Mutational analysis of a minibinder against a DUF2577 domain-containing protein

The target was a DUF2577 domain-containing protein from the Terrabacteria group, possibly a single domain of it. Its binding site was a largely hydrophobic surface formed mainly by strands, with contributions from loops and a helix.

Target sequence: MLKCIIKIETLPSTSPKVGEVISVAPLKVKWGEQIVITADKLVLPKLFTSGYKIPNRYQDTEGLMIDEYLEWKVDLRLGDRLILVPDEYLKIWYVFDVI

Starting 64-residue minibinder: QSELAKNPLDQIRVARRFVRIVLAGESEDEEEDEEFKRLAYPIAKRFYRDNFGFDVPDEILFPQ

A model of the two together, with the target as the first chain:
Amino acid sequence: MLKCIIKIETLPSTSPKVGEVISVAPLKVKWGEQIVITADKLVLPKLFTSGYKIPNRYQDTEGLMIDEYLEWKVDLRLGDRLILVPDEYLKIWYVFDVI
Amino acid sequence: QSELAKNPLDQIRVARRFVRIVLAGESEDEEEDEEFKRLAYPIAKRFYRDNFGFDVPDEILFPQ
Repeated sequence: MLKCIIKIETLPSTSPKVGEVISVAPLKVKWGEQIVITADKLVLPKLFTSGYKIPNRYQDTEGLMIDEYLEWKVDLRLGDRLILVPDEYLKIWYVFDVI
Repeated sequence: QSELAKNPLDQIRVARRFVRIVLAGESEDEEEDEEFKRLAYPIAKRFYRDNFGFDVPDEILFPQ
């Protein structure tokens, strides 16, 4: 039952898909002890790149309509821990969030 | 009708909490997390579709 033993040994006990930022410019993410994911293999959402714009429309206390955009952007830093999901072939990693 | 996230900033917070529970395994109360996940799923799916530019497959949002 070698395959079963190998699968058991590789199962994570906690967070299965977390990597660590080890370089920002260029972006590099460490996954496990020996894998370094380069920027060309990382898929970054708008939250980490151009920012995510949210329309915010409301009426102030004087009745004036305010129409603005809120922007949510997160800058990645050395040591940040990333929630990663690889594709089926381990060729690209989707970055969902920072912990 | 969802009471979790009526304003845009709360939708972001709900979606990010969803992936922390589902993908990063952050769980304090399994019963409450299951109710939250059920209510948060459509919010998270739409948010990450907008953020990535493609519809995220369910296989990713519901891992083993």

All structures and mutational effects described here were computed, by evaluating the interfaces of predicted complexes, and none was measured.

In the starting model, binder helix 1 placed Pro8, Leu9 and Ile12 against a patch formed by target Tyr52, Ile54 and Trp72. Further along, binder Arg16 formed a salt bridge with target Asp97, and binder Leu23 lay against target Ile83, Val85 and Phe96. Binder helix 2 and the following loop covered the area around target Pro45, Tyr94 and Phe96. Each candidate was made from, and compared with, the parent sequence, meaning the best binder up to that point.

1. P8I/L23W/F52R/V56A was computed to be unfavorable. Binder Trp23 lay against target Pro16, away from the patch that leucine had covered. Binder Arg52 only grazed target Pro45 and Lys46, and Ala56 no longer reached target Phe96. The binder shifted, gaining contacts with target Pro55 and Asn56 near its own N terminus. Lost hydrophobic packing around target Phe96 probably outweighed these gains, although no single mutation could be blamed.

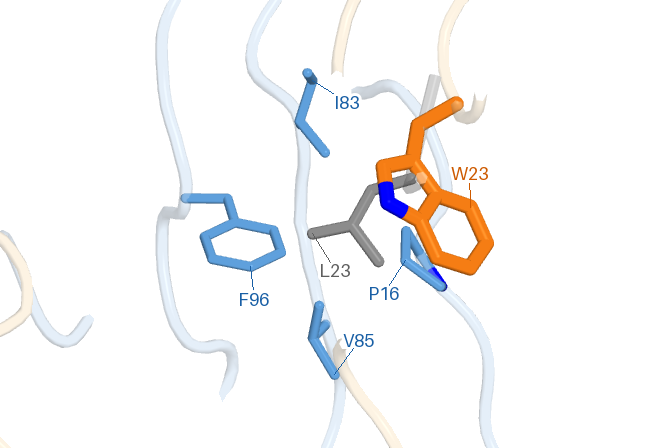
Binder mutation L23W is shown with the old side chain in gray, the new one in orange, and target Pro16, Ile83, Val85 and Phe96 in blue. The close-ups each come from a single predicted structure, whose polar contacts are dashed; the text counts only contacts that most of the models share.

2. For L9M/R16M/L23N/F52L, the computed effect was strongly unfavorable. The binder could not be placed reliably, so its new contacts were unknown. The mutations removed the charge that paired with target Asp97, put a polar amide in place of binder Leu23 and deleted the ring of binder Phe52. Any of these changes could have contributed.

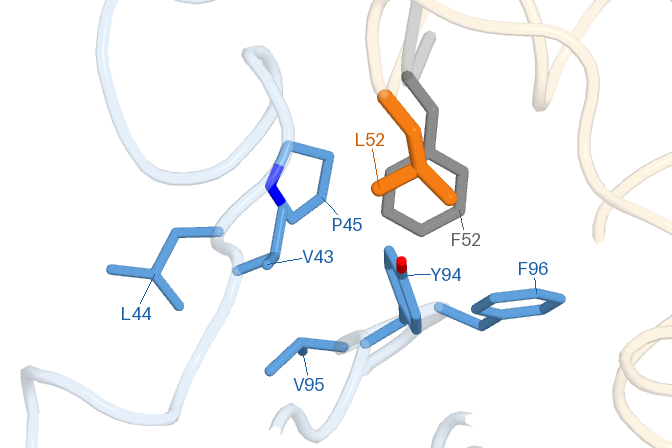
Binder mutation F52L is shown with target Val43, Leu44, Pro45, Tyr94, Val95 and Phe96.

3. A24L was computed to be neutral and was not retained. Binder Leu24 kept the alanine's contact with target Ile83 and extended to target Ile99. Binder Val19 also gained packing, whereas binder Tyr48 lost its hydrogen bond to the backbone of target Phe96. There appeared to be room for a larger side chain, but no net benefit from it.

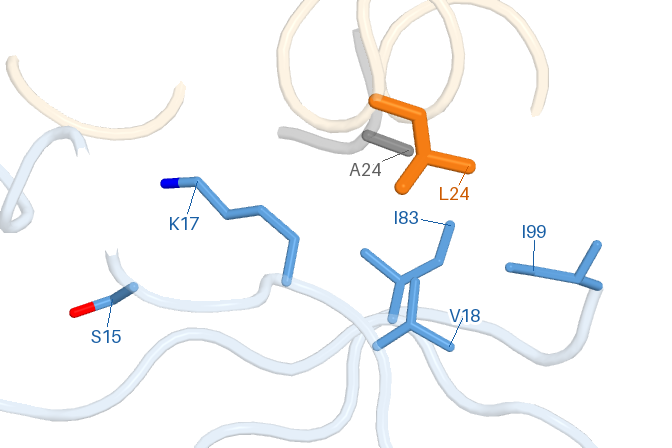
Binder mutation A24L is shown near target Lys17, Val18, Ile83 and Ile99.

4. The candidate E28Y/K37L/L39G/I60F was computed to be favorable and became the parent sequence. Binder positions 28, 37 and 39 made no persistent contact with the target before or after mutation. Binder Phe60 met target Val85, Tyr94 and Phe96, as isoleucine had. A larger ring may have fitted this partly aromatic patch better, but the unchanged contact partners did not explain the gain, and the other mutations may have acted through the binder's fold.

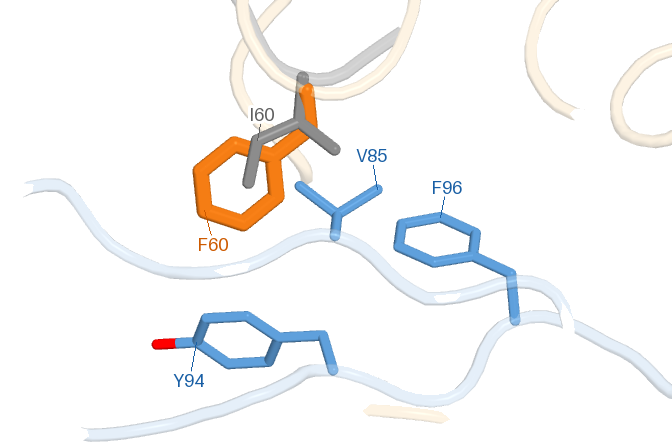
Binder mutation I60F is shown with target Val85, Tyr94 and Phe96.

5. On its own, R16I was computed to be unfavorable. Binder Arg16 had packed against target Asp97 and formed a salt bridge with it, whereas isoleucine hardly reached it. The binder shifted, and its Asp50 lost a hydrogen bond to target Tyr52. A short, nonpolar side chain cannot pair with a carboxylate, which probably accounted for the penalty.

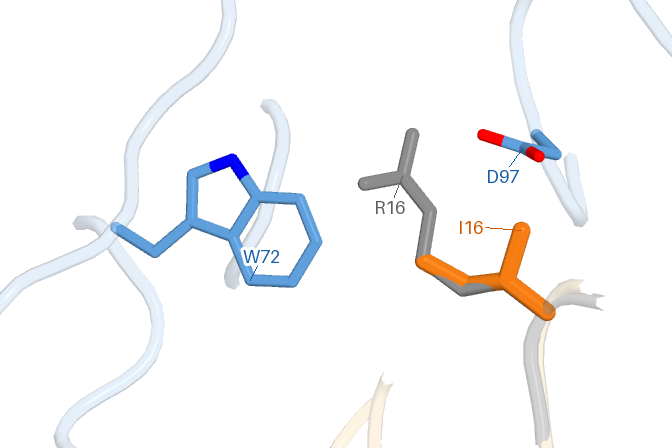
Binder mutation R16I is shown with target Trp72 and Asp97, with the old binder superimposed on the new pose.

6. Y28E/L37K/F52Y/F60I was computed to be strongly unfavorable. Binder Phe52 had contacted target Val43, Pro45, Tyr94 and Phe96, of which tyrosine kept only Pro45, and binder Ile60 lost target Tyr94. The added hydroxyl may have been poorly accommodated in this nonpolar site. However, the other three mutations undid most of candidate 4, so the effect of the tyrosine was not isolated.

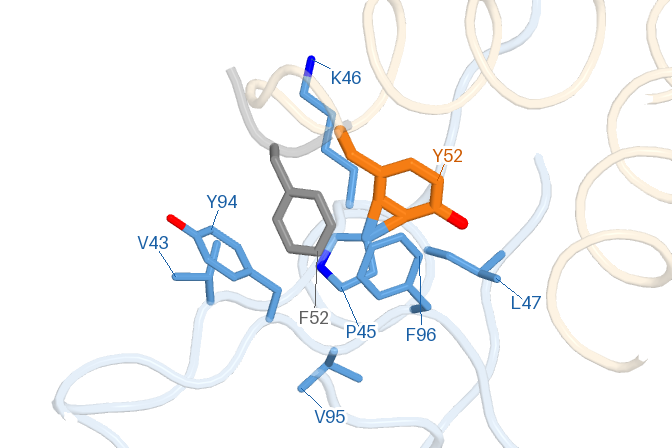
Binder mutation F52Y is shown among target Val43, Pro45, Tyr94 and Phe96.

7. The charge reversal D50K made little computed difference, and the parent sequence was kept. Binder Lys50 lost the aspartate's hydrogen bond to target Tyr52 but still rested against that ring, and its backbone remained hydrogen-bonded to target Lys46. Those preserved contacts appeared to matter more than the charge.

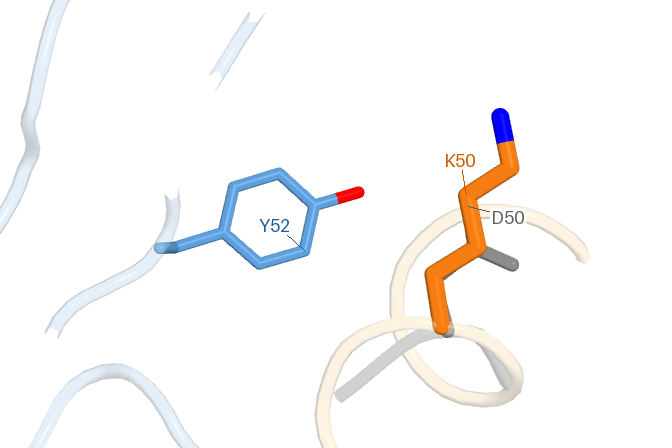
Binder mutation D50K is shown beside target Tyr52.

8. R20K was computed to be neutral and was not carried forward. In the parent sequence, binder Arg20 lay against target Ile83, formed a salt bridge with target Asp97 and donated a hydrogen bond to the backbone of target Val98. Lysine made only glancing contact with these residues. The contacts did not explain why this was tolerated, although the positive charge was conserved.

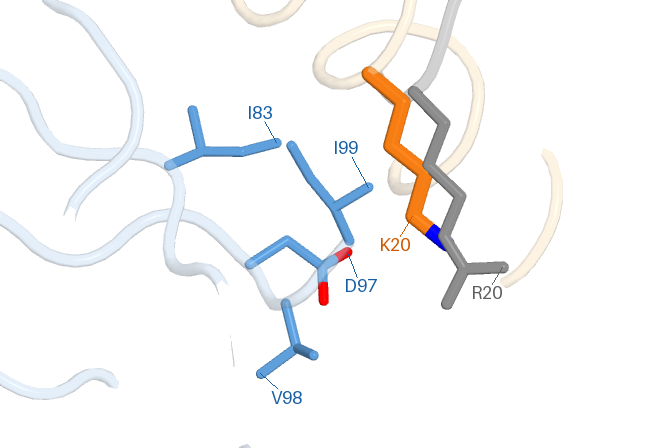
Binder mutation R20K is shown with target Ile83, Asp97, Val98 and Ile99.

9. The computed effect of P8A/R16K/F54I/V56H was strongly unfavorable. Binder Lys16 preserved the salt bridge with target Asp97, but binder Ala8 scarcely reached target Ile54. In the binder loop, Ile54 and His56 lost the contacts with target Tyr94 and Phe96, respectively. The binder also shifted, separating its Asp50 from target Tyr52 and its Phe60 from target Val85. Lost hydrophobic packing seemed the likeliest cause, though the mutations were not tested separately.

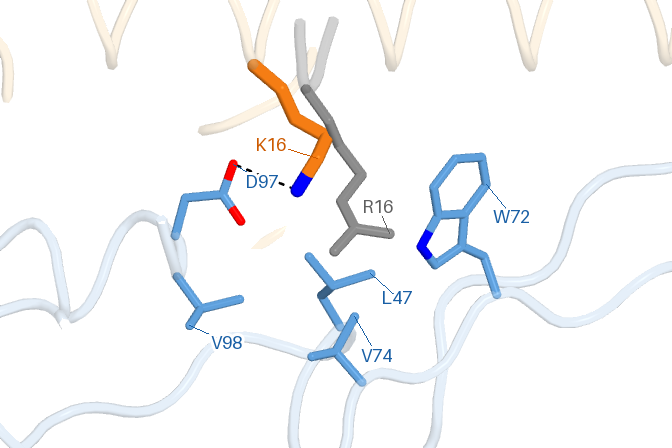
Binder mutation R16K is shown with target Leu47, Trp72, Val74, Asp97 and Val98.

10. L23R/A24Q/F47V/D50T was computed to be highly unfavorable. Binder Arg23 kept contact with target Ile83 but lost Val85 and Phe96, while binder Gln24 added target Ile99. In binder helix 2, Val47 only brushed target Tyr52, and Thr50 lost the hydrogen bonds to target Lys46 and Tyr52. A charge facing a hydrophobic patch and poorer coverage of the target tyrosine may both have contributed.

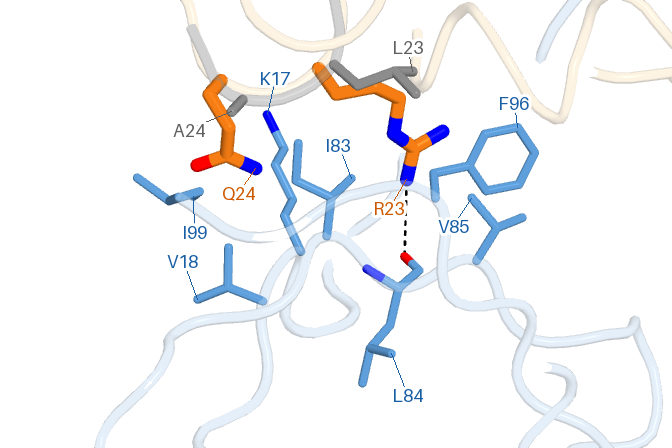
Binder mutations L23R and A24Q are shown with target Ile83, Val85, Phe96 and Ile99.

11. For L9F/R16N/Y48R/L61R, the computed result was strongly unfavorable, and no reliable binding arrangement was obtained. In the parent sequence, binder Leu9 had contacted target Leu70 and Trp72, Arg16 had paired with target Asp97, and Tyr48 had packed against target Phe96 and bonded to its backbone. Removing the salt bridge while introducing two arginines near that phenylalanine was a plausible, unconfirmed explanation.

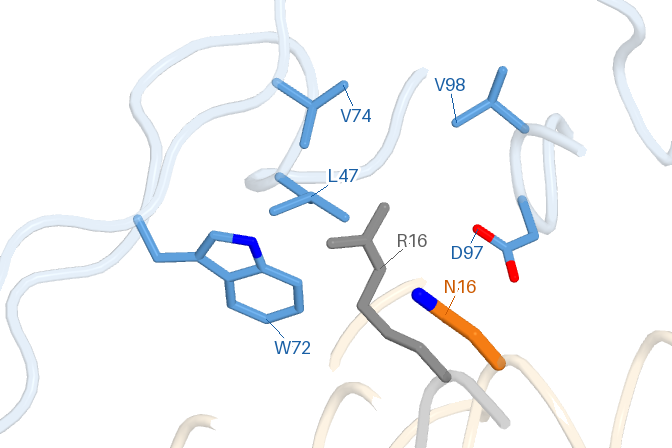
Binder mutation R16N is shown with target Leu47, Trp72, Val74, Asp97 and Val98.

12. P8V was computed to be favorable, and this candidate became the parent sequence. Binder Val8 kept the proline's contact with target Ile54 and added target Pro55. Binder Leu4 also met target Pro55, and binder Ser2 formed hydrogen bonds to target Asn56, although binder Leu9 and Arg16 lost some packing. Valine restores the backbone amide hydrogen that proline lacks, and this, together with its compact shape, may have let the start of helix 1 settle against the target strand.

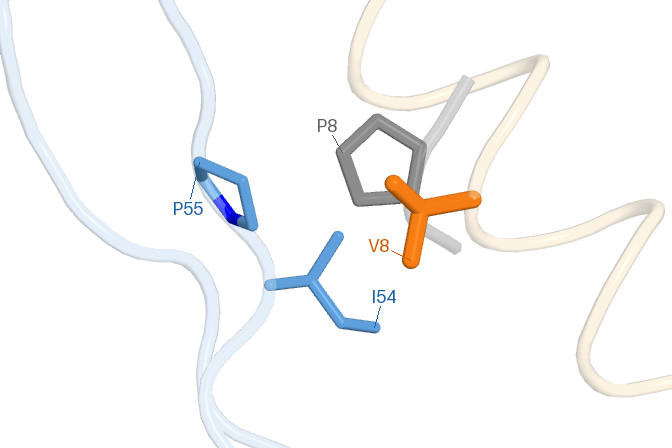
Binder mutation P8V is shown with target Ile54 and Pro55.

13. With A5R, the computed effect was neutral, and alanine was retained. Binder Ala5 had rested against target Asn56, whereas arginine only skimmed target Ile54, Pro55, Asn56 and Leu70. The hydrogen bonds from binder Ser2 to target Asn56 disappeared, suggesting that they were not essential to the preceding gain.

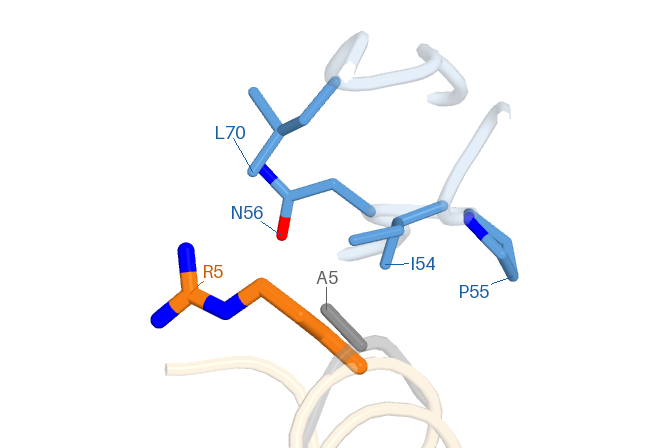
Binder mutation A5R is shown near target Ile54, Pro55, Asn56 and Leu70.

14. The single mutation F52M was computed to be unfavorable. Binder Phe52 had engaged target Val43, Pro45, Tyr94, Val95 and Phe96, but methionine kept only Pro45 and Tyr94. Hydrophobicity alone therefore seemed insufficient, probably because a slender, flexible chain could not fill the site as the broad phenyl ring did.

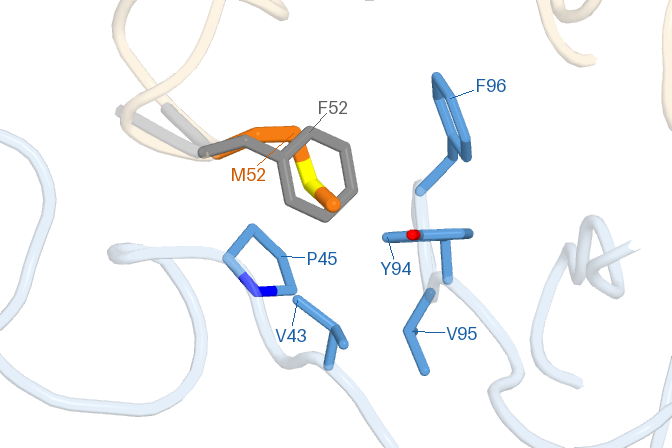
Binder mutation F52M is shown among target Val43, Pro45, Tyr94, Val95 and Phe96.

15. V8L gave an unfavorable computed result. Like valine, binder Leu8 contacted target Ile54 and Pro55, but binder Leu4 lost its packing against target Pro55 and Arg57. New contacts from binder Gln1 to target Leu70 and from binder Leu9 to target Trp72 did not compensate. The longer side chain may have displaced the neighboring helical turn from the strand.

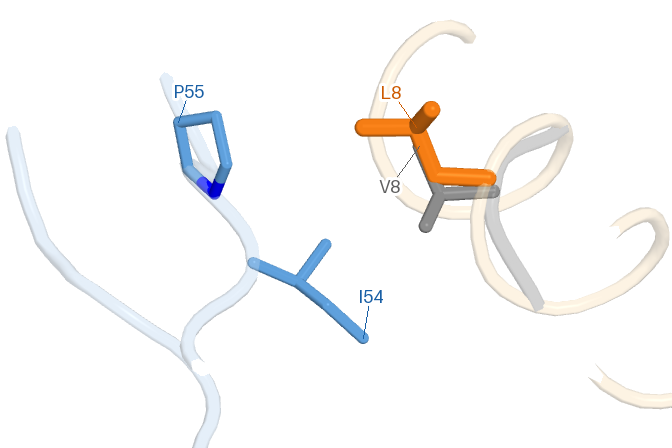
Binder mutation V8L is shown with target Ile54 and Pro55.

16. A24V/E30Y/F52V/F60I was computed to be strongly unfavorable. Binder Val52 made only marginal contact with the site that phenylalanine had filled, and binder Ile60 kept target Val85 but lost Tyr94 and Phe96. Binder Val24 added target Val18, and binder Tyr30 grazed target Ile5. Removing two aromatic rings from the same target surface probably outweighed these peripheral additions.

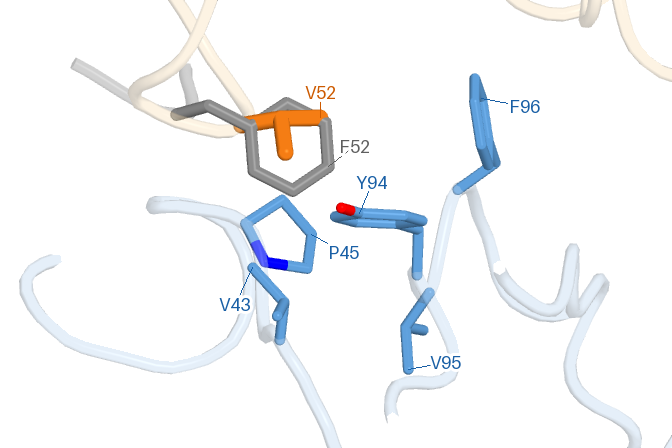
Binder mutation F52V is shown among target Val43, Pro45, Tyr94, Val95 and Phe96.

The best design overall was candidate 12, which carried P8V/E28Y/K37L/L39G/I60F. It was computed to be far more favorable than the starting design, and its interface was predicted with confidence.

Final sequence: QSELAKNVLDQIRVARRFVRIVLAGESYDEEEDEEFLRGAYPIAKRFYRDNFGFDVPDEFLFPQ

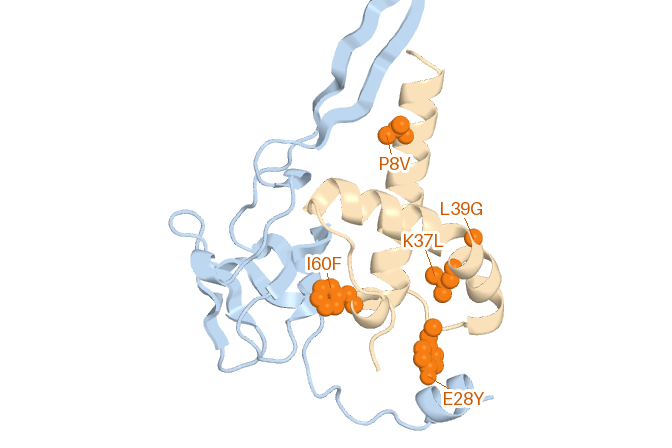
The whole final complex is shown with the target in pale blue, the binder in pale orange and the side chains that differ from the start as orange spheres.

Overall, the predictions favored a binder that covered the surface around target Tyr94 and Phe96 with well-fitting hydrophobic side chains. The clearest preference there was for phenylalanine at binder position 52, as every candidate that replaced it fared worse. Binder Leu23, Tyr48, Phe54, Val56 and Phe60 completed this cluster, although they were varied only in combination. Binder Ile12 and Phe47 covered target Tyr52 and Trp72, and binder Asn51 bonded to the backbone of target Lys46 and Leu47; positions 12 and 51 were never varied.

Along binder helix 1, the predictions favored valine over proline or leucine at position 8, and a long, positively charged side chain at position 16 to pair with target Asp97. Binder positions 5, 20, 24 and 50 tolerated the single mutations tried. The models argued against removing the charge at position 16, shrinking the aromatic interface residues, or introducing polar or charged groups into the hydrophobic cluster.